Side-chain edits at a nanobody interface with a Pseudomonas acyltransferase

A lysine on a loop of the target, a Pseudomonas acyltransferase, lay where the CDR1 and CDR3 loops of a designed nanobody met. All structures and outcomes described here were computed, so statements about binding refer to the predicted quality of the interface and were never tested by experiment.

Target sequence: MLQAFIVVDSCEYRLTGTPKIRKSFPKMLAGFELDTLIQRGLKVGENFSMQPDCFIDFSHCWLITIGSSVRFAPRVQLIAHDGSLRGTTGRVKIGLIKIGDNVFIGNGAIVLPGVTIGDNTVIGAGSVVTKDIPPNSVACGNPARVICATSDLANKGQTHPDAAVFDTNYTIERNISDSMKKEMIEALSNNGRIGYIHLK

Starting nanobody sequence: EVQLVESGGGLVQAGGSLRLSCAASGFTISSNDSTWYRQAPGKEREWVAAIVDNDVKIYADSVKGRFTISRDNSKNTVYLQMNSLKPEDTAVYYCNVQGDIGDYDSISYWGQGTQVTVSS

The predicted pose of the binder on its target:
């Protein structure tokens, strides 16, 4: 029973026609549970969090090290092996992936074998990281390129003087009301279109 | 054959300056990312500064405002100007150049290192 949560049987289960007794499977079972990955050799620091539909290379995860205070947005992929030339060369490329401390990896970004991402770095959504990214960097694109220092991005976020700021009551988790939703829309429509939710 | 050769290290008193050079041969630095690292005895290698292929320059917090990375494409050389040196800057400094080799792949080259010693 426990191994059923580690395997992507829910996807095959639905595809094979009879076995959907498991109805809707939690999103964490589209990949392996973090504890299983750690048992297979994944190294993860403190305060790591990831959003749904991320993929950590479960068959090569001992090649992957993730630092502390790392956050993944949805659909982030860490890929420690590449079989694209297997038919031509008979070889599968493998590489270490090292993610430093205080790193944010944006929605749908892909990290390829052999990449080190330095501390205090932001990877933009949809990026394909093909080579090392130095610390304190903001990188984006396919292939990803450094576009500025992380401090430059943080300063821009602090220099939107007209931006609306909402507290955590304006979230799904705190049961945002329809009137609060309308308030957010009007505030963002009338000035700046960009706002913030202040999280302590 | 690709080679990176660092030079310009030495002994200097605190508050002094040094300029490190990393001369590349067999590989063009202008279209690639160049990085300086340093390693003090008994410590892990520490990132110092980078200049990427679009000339964006990024620095470690500990050196920002004191060190300046630059390159001279005509000499295929990356520089690290180190001002206001402190004893904690004492280390072997390494040059790294990383470039794309196509098909979402890259390659990394390292120099031999140059010693910087800052006396108090």
């Amino acid at each position: 029973m426990l191994q059923a949560f580690i395997v992507v049987d829910s996807c095959e289960y639905r595809l094979t026609g009879t076995p959907k007794i498991r109805k809707s499977f939690p999103k964490m079972l589209a990949g392996f549970e973090l504890d299983t990955l750690i048992q297979r050799g994944l190294k993860v620091g403190e305060n790591f969090s990831m959003q749904p539909d991320c993929f950590i290379d479960f068959s090569h995860c001992w090649l992957i090290t993730i630092g502390s205070s790392v956050r993944f947005a949805p659909r982030v992929q860490l890929i420690a092996h590449d079989g694209s030339l297997r038919g031509t060369t008979g070889r599968v490329k493998i590489g270490l992936i090292k993610i430093g401390d205080n790193v944010f990896i944006g929605n749908g970004a892909i990290v390829l074998p052999g990449v080190t991402i330095g501390d205090n770095t932001v990877i933009g959504a949809g990026s394909v990281v093909t080579k090392d990214i130095p610390p304190n960097s903001v990188a984006c694109g396919n292939p990803a390129r450094v576009i500025c220092a992380t401090s430059d991005l943080a300063n821009k976020g602090q220099t939107h003087p007209d931006a609306a700021v909402f507290d955590t009551n304006y979230t799904i988790e705190r049961n945002i009301s329809d009137s609060m939703k309308k308030e957010m829309i009007e505030a963002l429509s009338n000035n700046g279109r960009i706002g913030y939710i202040h999280l302590k | 054959e690709v080679q990176l050769v660092e030079s310009g290290g030495g002994l200097v008193q605190a508050g002094g300056s040094l300029r490190l050079s990393c001369a590349a041969s067999g590989f063009t630095i202008s279209s690639n990312d160049s990085t300086w690292y340093r390693q003090a005895p008994g410590k892990e290698r520490e990132w110092v500064a980078a200049i990427v292929d679009n000339d964006v320059k990024i620095y470690a917090d500990s050196v920002k405002g004191r060190f300046t990375i630059s390159r001279d494409n005509s000499k295929n050389t990356v520089y690290l100007q180190m001002n206001s040196l402190k004893p904690e800057d004492t280390a072997v400094y390494y040059c790294n150049v990383q470039g794309d080799i196509g098909d979402y792949d890259s390659i990394s080259y390292w120099g031999q290192g140059t010693q910087v010693t800052v006396s108090s």

Residues were numbered sequentially along each chain, without an antibody numbering scheme. The lysine, target K131, formed a salt bridge with binder D33 and lay against binder Q98 and S106. Binder CDR2 and framework residue W47 covered a largely nonpolar target patch, made of loop residues P134 and P135 and the strand from V146 to A149. Each design was made from, and compared with, the best sequence so far, called the parent sequence. All edits were to the binder.

The first design combined D53H+I58F+D100Y+D105W. Binder D53 and D100 had formed salt bridges with target R145, D105 had paired with target K93, and I58 had rested on target N136, V146 and A149. The design came out far behind in the prediction and could not be placed reliably on the target. Removing acidic partners for basic target residues while adding bulk was a plausible cause, though no single edit could be blamed.

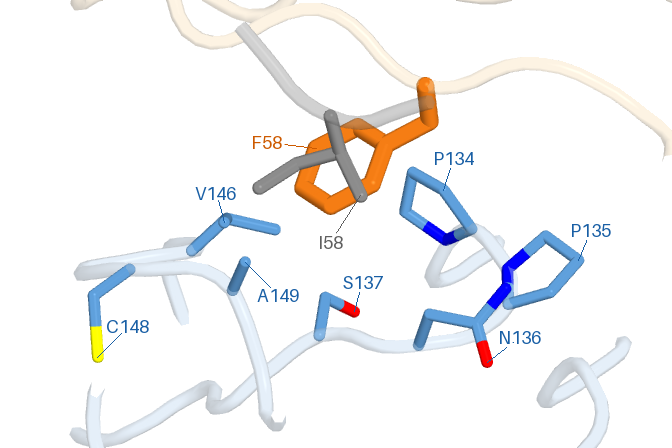
Binder edit I58F is shown with the old side chain in gray, the new one in orange, and target residues including N136, V146 and A149 in blue. Dashes in these pictures mark polar contacts in a single prediction; a bond that most other predictions lack is treated as absent in the text.

I58L changed only the CDR2 isoleucine that touched target N136, V146 and A149. This design was predicted to bind better and became the parent sequence. The leucine lay against target P134, S137 and A149, while binder V56 lost contact with target I147. Since the two side chains are equal in size, the gain probably came from shape, with leucine branching farther from the backbone.

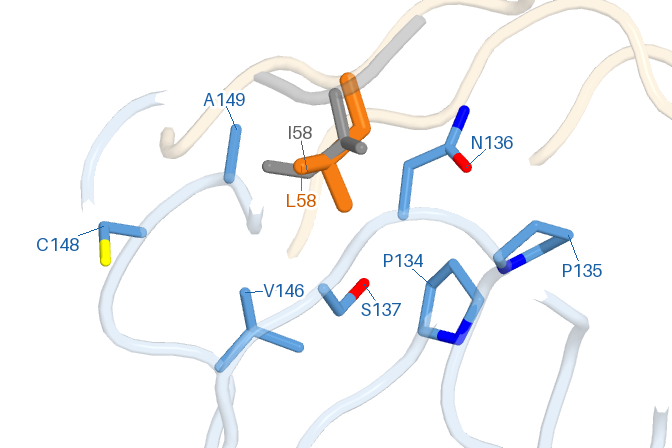
Binder edit I58L is shown among target residues including P134, S137 and A149.

In D33Y+L58W+Q98Y+S106L, the edits replaced that leucine and the binder residues around target K131, of which Q98 had also hydrogen-bonded to the backbone of target D132. By the model, the design was far less likely to bind. No dependable arrangement of the complex emerged. The larger side chains may have crowded the interface, and tyrosine could not supply the charge of binder D33.

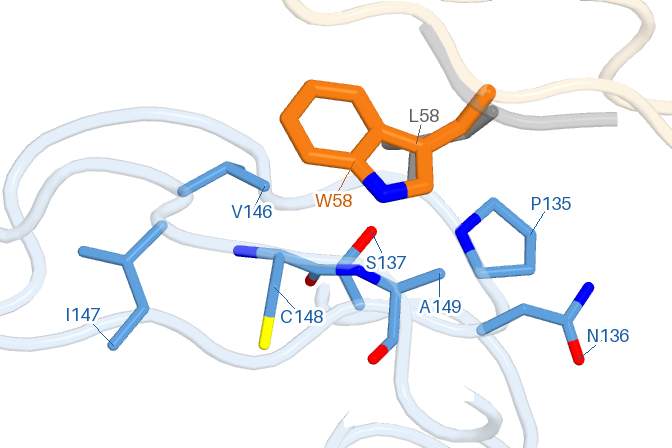
Binder edit L58W is shown with target P135 to S137 and V146 to A149.

S31G+V52T+I101L+S106T altered binder V52, which touched target V146, and S106, which touched target K131, along with S31 and I101, which had no lasting contact. It was a poorer predicted binder. Both threonines kept the earlier contacts, while binder Q98 gained a hydrogen bond to target D132 but no longer lay against target K131. A hydroxyl beside nonpolar target V146 may have been unfavorable, although its effect was not isolated.

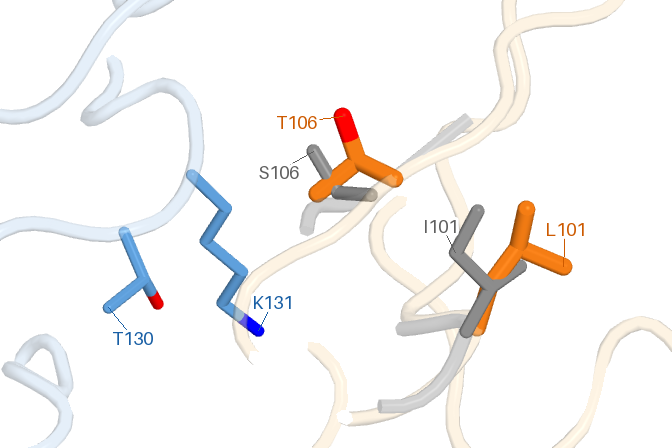
Binder edits S106T+I101L are shown with target T130 and K131.

S108K lengthened a CDR3 residue that had made no consistent contact with the target. The design came out ahead in the prediction, and the edit was carried forward. The lysine lay along target D132, formed a salt bridge with it and hydrogen-bonded to the backbone of target G114. Its reach and positive charge apparently engaged an acidic spot that serine was too short to use.

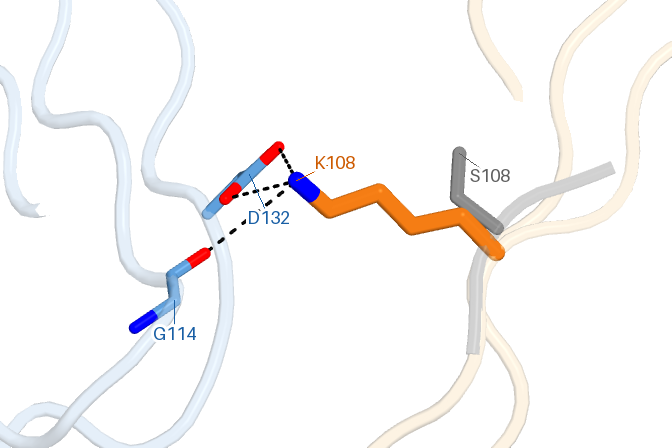
Binder edit S108K is shown with target G114 and D132.

S106V replaced a CDR3 serine that by then only grazed target T130 and K131. Predicted binding was about the same, so the parent sequence was kept. The valine settled against target K131, but this modest nonpolar contact seemed to add little by itself.

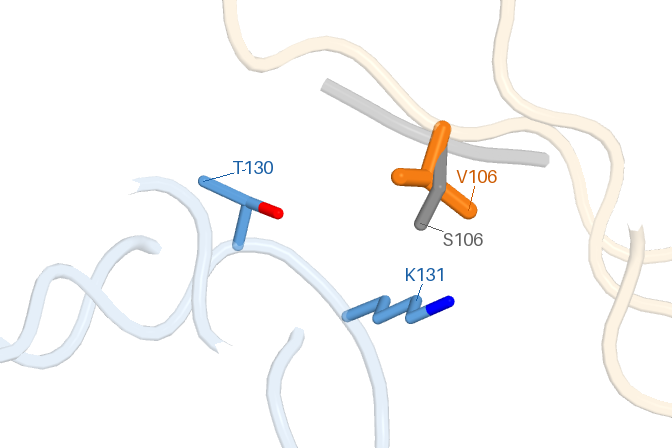
Binder edit S106V is shown beside target T130 and K131.

The next design was A50M+D53Q+L58M+Y104I. Binder A50 and L58 had touched target P134, D53 had paired with target R145, and Y104 had covered target L112, V128 and T130 while hydrogen-bonding to target N142. It was predicted to bind far worse. Its position on the target was uncertain, leaving no contacts to interpret. Methionine may have been too large for the alanine's space, and isoleucine lacked the tyrosine's ring and hydroxyl.

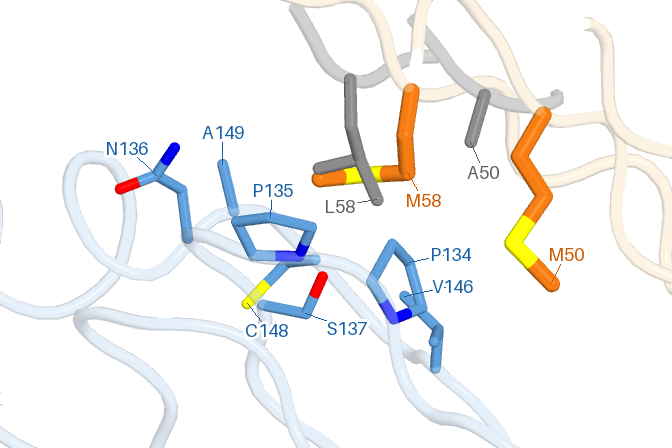
Binder edits L58M+A50M are shown with target residues including P134, S137 and A149.

V52I+N54Y+Q98K+Y104T changed both CDR2 and CDR3. Binder V52 had touched target V146, N54 and Q98 had bonded to the target backbone at V146 and D132, respectively, and Y104 had lain over target L112, V128 and T130. The result was a far poorer predicted binder, for which the model found no trustworthy placement. Loss of the amides that bonded to the backbone, or of the aromatic cover at binder position 104, could have contributed.

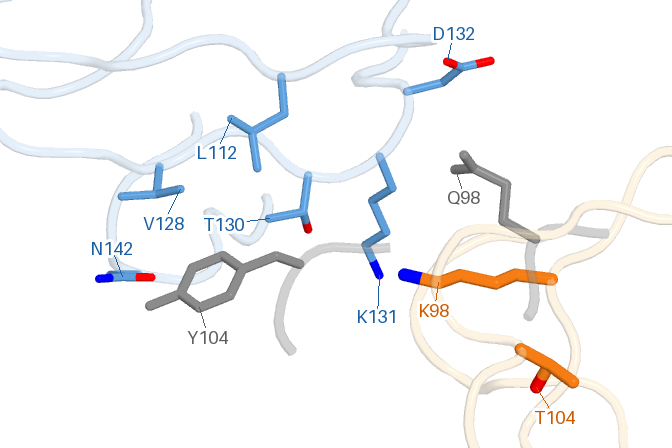
Binder edits Y104T+Q98K are overlaid on the parent sequence's pose, with target L112, V128, T130, K131, D132 and N142.

V52D+L58G+D105S+S106F edited binder V52 and L58 on the nonpolar patch, D105 opposite target K93, and S106 at the edge of target T130 and K131. The prediction put this design far behind and gave it no settled binding mode. Likely costs included a charge against target V146, a gap where the leucine had been, and the loss of a salt bridge.

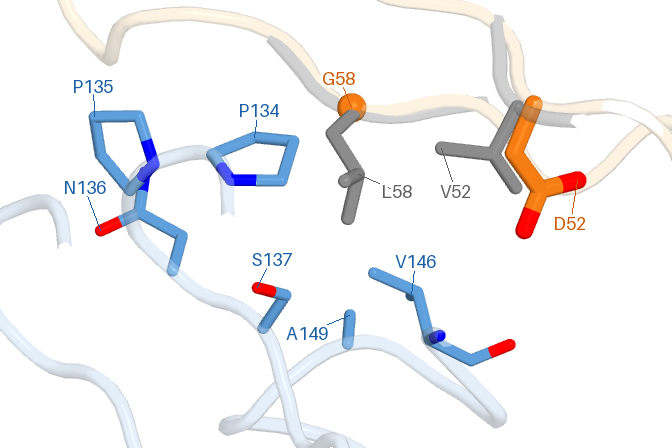
Binder edits L58G+V52D are overlaid on the parent sequence's pose, with target residues including P134, V146 and A149.

D33W+A50Q+D53E+K108I replaced the binder residues facing target K131, P134, R145 and D132, respectively. The model rated it far less likely to bind and could not position it with confidence. Glutamate preserved the charge at binder position 53, but D33W and K108I each removed one side of a salt bridge, which may have mattered more.

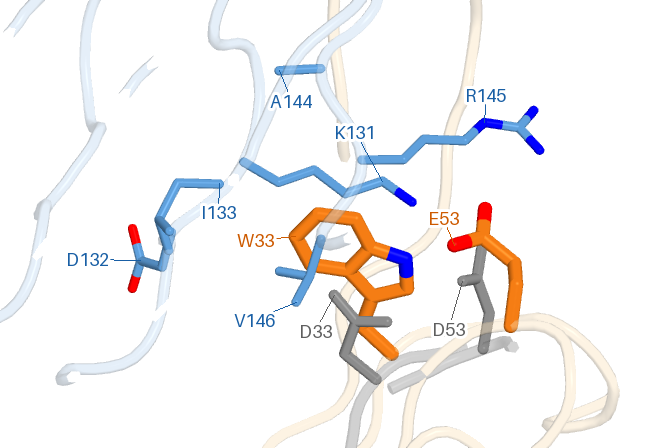
Binder edits D33W+D53E are shown with target residues including K131, D132 and R145.

Before N54L+V56A+Y59N+D103P, binder N54 had bonded to the backbone of target V146, and V56 had touched target V146 and C148. The backbone of binder Y59 had bonded to target N136, and D103 had brushed target T130 and P143. The design was predicted to bind far worse. Binder L54, A56 and P103 made no persistent contact, N59 only skimmed target N136, and L58 lost target S137. Together these changes suggested that CDR2 had loosened from the target.

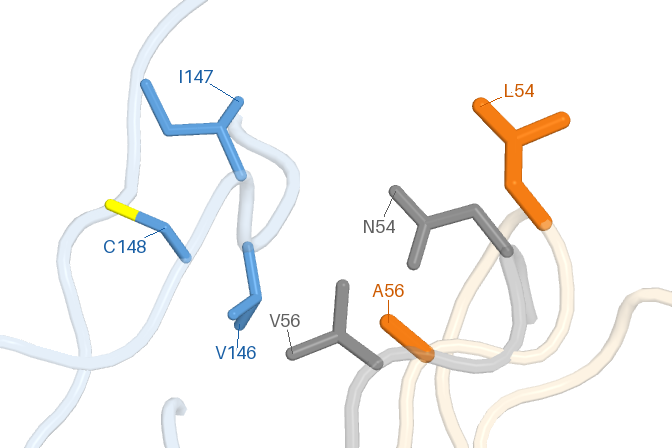
Binder edits V56A+N54L are shown with target V146, I147 and C148.

V56I+G99Y+D105E+S106V involved binder V56 on target V146 and C148, D105 paired with target K93, S106 near target K131, and G99, which had no regular contact. This design was more likely to bind, by the model, and all four edits entered the parent sequence. Binder I56 touched target V146 and I147, E105 kept the salt bridge, V106 met target K131, and Y99 found no stable partner. Binder D100 also regained its bridge to target R145, which had lapsed since the start. Fuller coverage of the strand or the longer reach of glutamate may have helped, but only S106V had been tried alone, and it had been neutral.

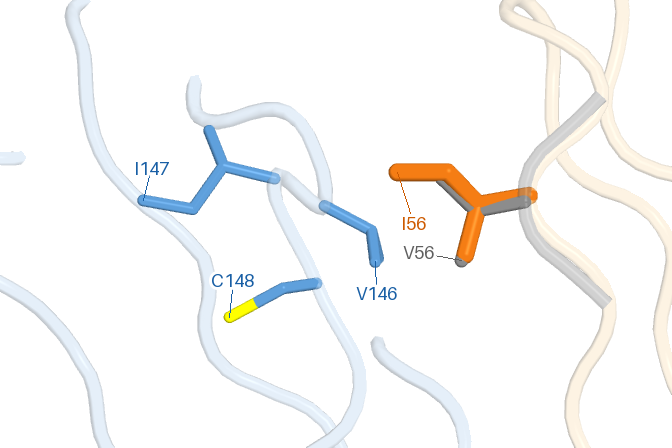
Binder edit V56I is shown with target V146, I147 and C148.

D53A removed a CDR2 carboxylate that now formed salt bridges with target K131 and R145. The design came out about level in the prediction and was not adopted. The alanine had no sustained contact with the target. The aspartate may have been dispensable because binder D33 and D100 already paired with the same basic residues.

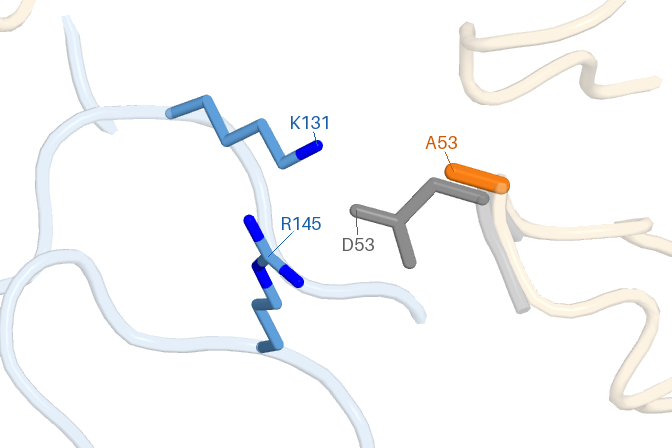
Binder edit D53A is shown with target K131 and R145.

Y59H changed a CDR2 residue whose backbone hydrogen-bonded to target N136. It was predicted to bind about as well as the parent sequence, which was retained. The histidine made only glancing contact with target N136, suggesting that neither the bond nor the tyrosine ring contributed much.

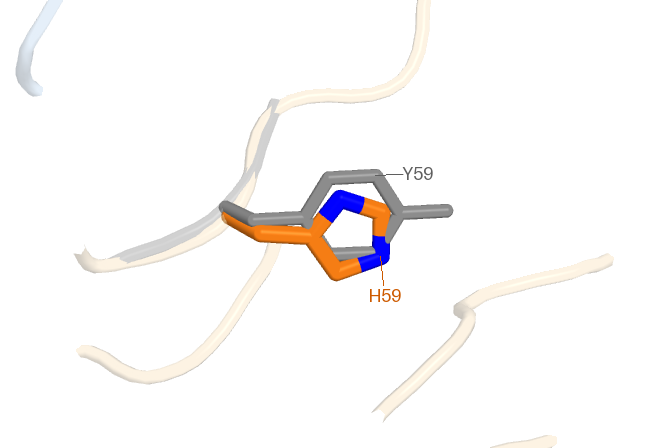
Binder edit Y59H is shown with no target residue near enough to be drawn.

Q98H replaced the CDR3 glutamine that lay against target K131 and D132 and bonded to the backbone of the latter. This edit alone produced a far poorer predicted binder. The histidine still touched target D132 but lost both the hydrogen bond and the contact with target K131. A rigid ring probably could not reproduce the reach and geometry of the flexible amide.

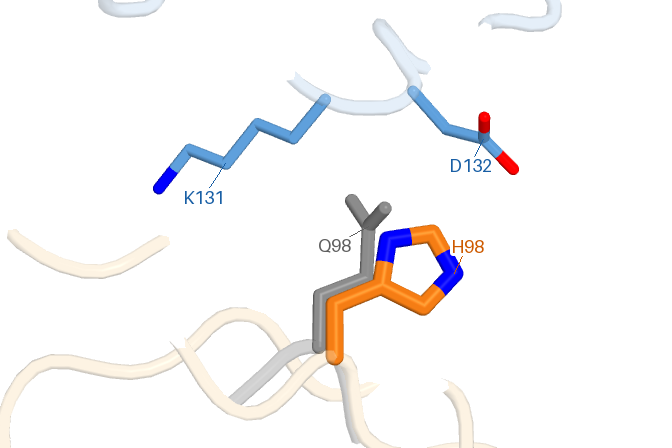
Binder edit Q98H is shown with target K131 and D132.

V52T+D53L+I56P+L58T was confined to CDR2, where V52, I56 and L58 had covered the nonpolar patch and D53 had paired with target K131 and R145. It fell far behind in the prediction. Binder T52 and P56 kept their strand contacts and L53 leaned on target R145, but T58 lost target P134, and N54 lost its bond to the backbone of target V146. Proline may have distorted the loop, and the threonines may have suited the patch less well.

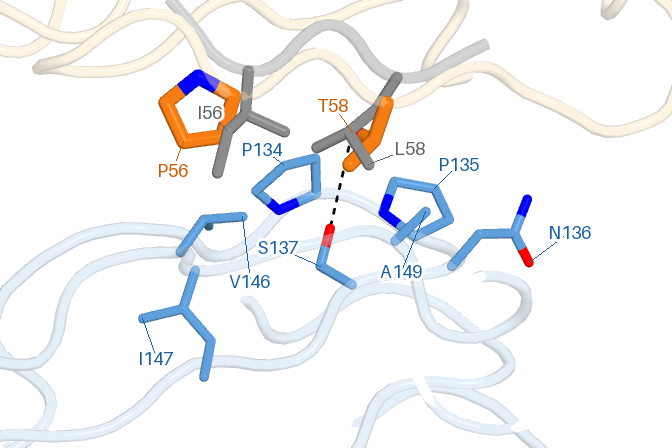
Binder edits L58T+I56P are shown with target residues including P134, S137, V146 and I147.

L58H put a polar ring in place of the leucine that touched target P134, S137 and A149. By the model, binding became far less likely. The histidine stayed against target P134 and S137 and hydrogen-bonded to the latter, but it lost target A149, and binder Y59 lost its backbone bond to target N136. The new hydrogen bond apparently did not make up for the leucine's nonpolar fit.

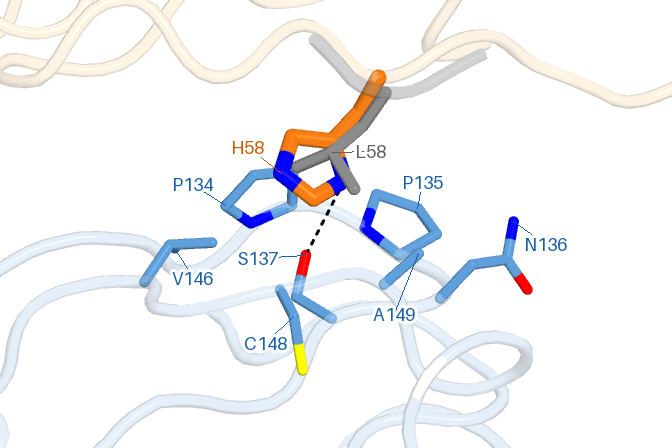
Binder edit L58H is shown among target residues including P134, N136, S137 and A149.

D33M+I56L+L58Y+K108H changed binder I56 and L58 on the nonpolar patch, together with D33 and K108, the salt-bridge partners of target K131 and D132. The design was predicted to bind far worse, and its orientation on the target was unresolved. Lost charge pairing and a bulky ring at binder position 58 were plausible causes that could not be separated.

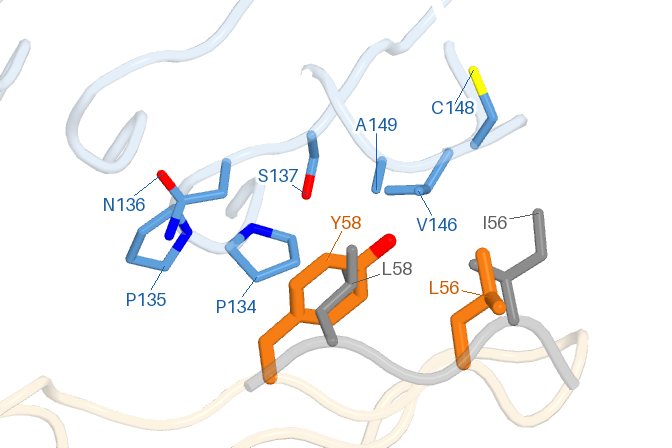
Binder edits L58Y+I56L are shown with target residues including P134, S137, V146 and A149.

The best design overall carried V56I+L58L+G99Y+D105E+S106V+S108K, where position 58 held the leucine introduced by I58L. It was predicted to bind far better than the starting nanobody, and its interface was modelled with confidence.

Final nanobody sequence: EVQLVESGGGLVQAGGSLRLSCAASGFTISSNDSTWYRQAPGKEREWVAAIVDNDIKLYADSVKGRFTISRDNSKNTVYLQMNSLKPEDTAVYYCNVQYDIGDYEVIKYWGQGTQVTVSS

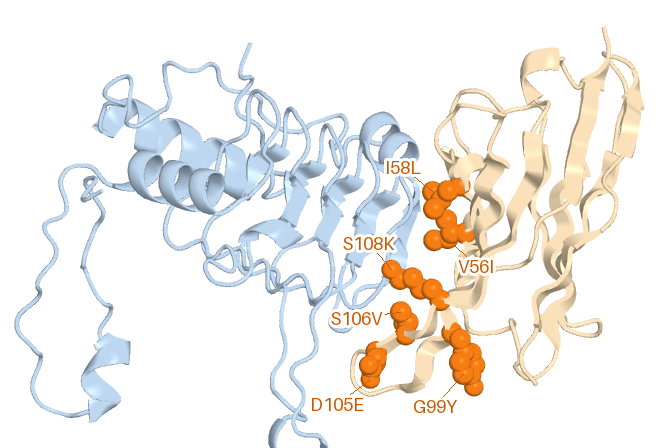
The whole final complex is shown with the target in pale blue, the binder in pale orange, and side chains that differ from the start as orange spheres.

The predictions favored a binder that combined aliphatic contacts on the target's proline loop and neighboring strand with polar contacts around target K131 and D132. Single edits gave the clearest support to three binder residues: leucine at 58, fitted among target P134, S137 and A149; glutamine at 98, bonded to the backbone of target D132; and lysine at 108, paired with that aspartate's side chain.

Other preferences were less certain because they rested on combined edits. On the binder, these were a small residue at 50, aliphatic residues at 52 and 56, asparagine at 54 for the backbone of target V146, tyrosine at 104 over target L112 and T130, and acids at 33 and 105 for target K131 and K93. Binder positions 53, 59 and 106 each tolerated the one substitution tried there alone. The predictions argued against histidine at 58 or 98, and against combinations that removed several charged partners or put bulky aromatic, polar or very small side chains on the nonpolar patch.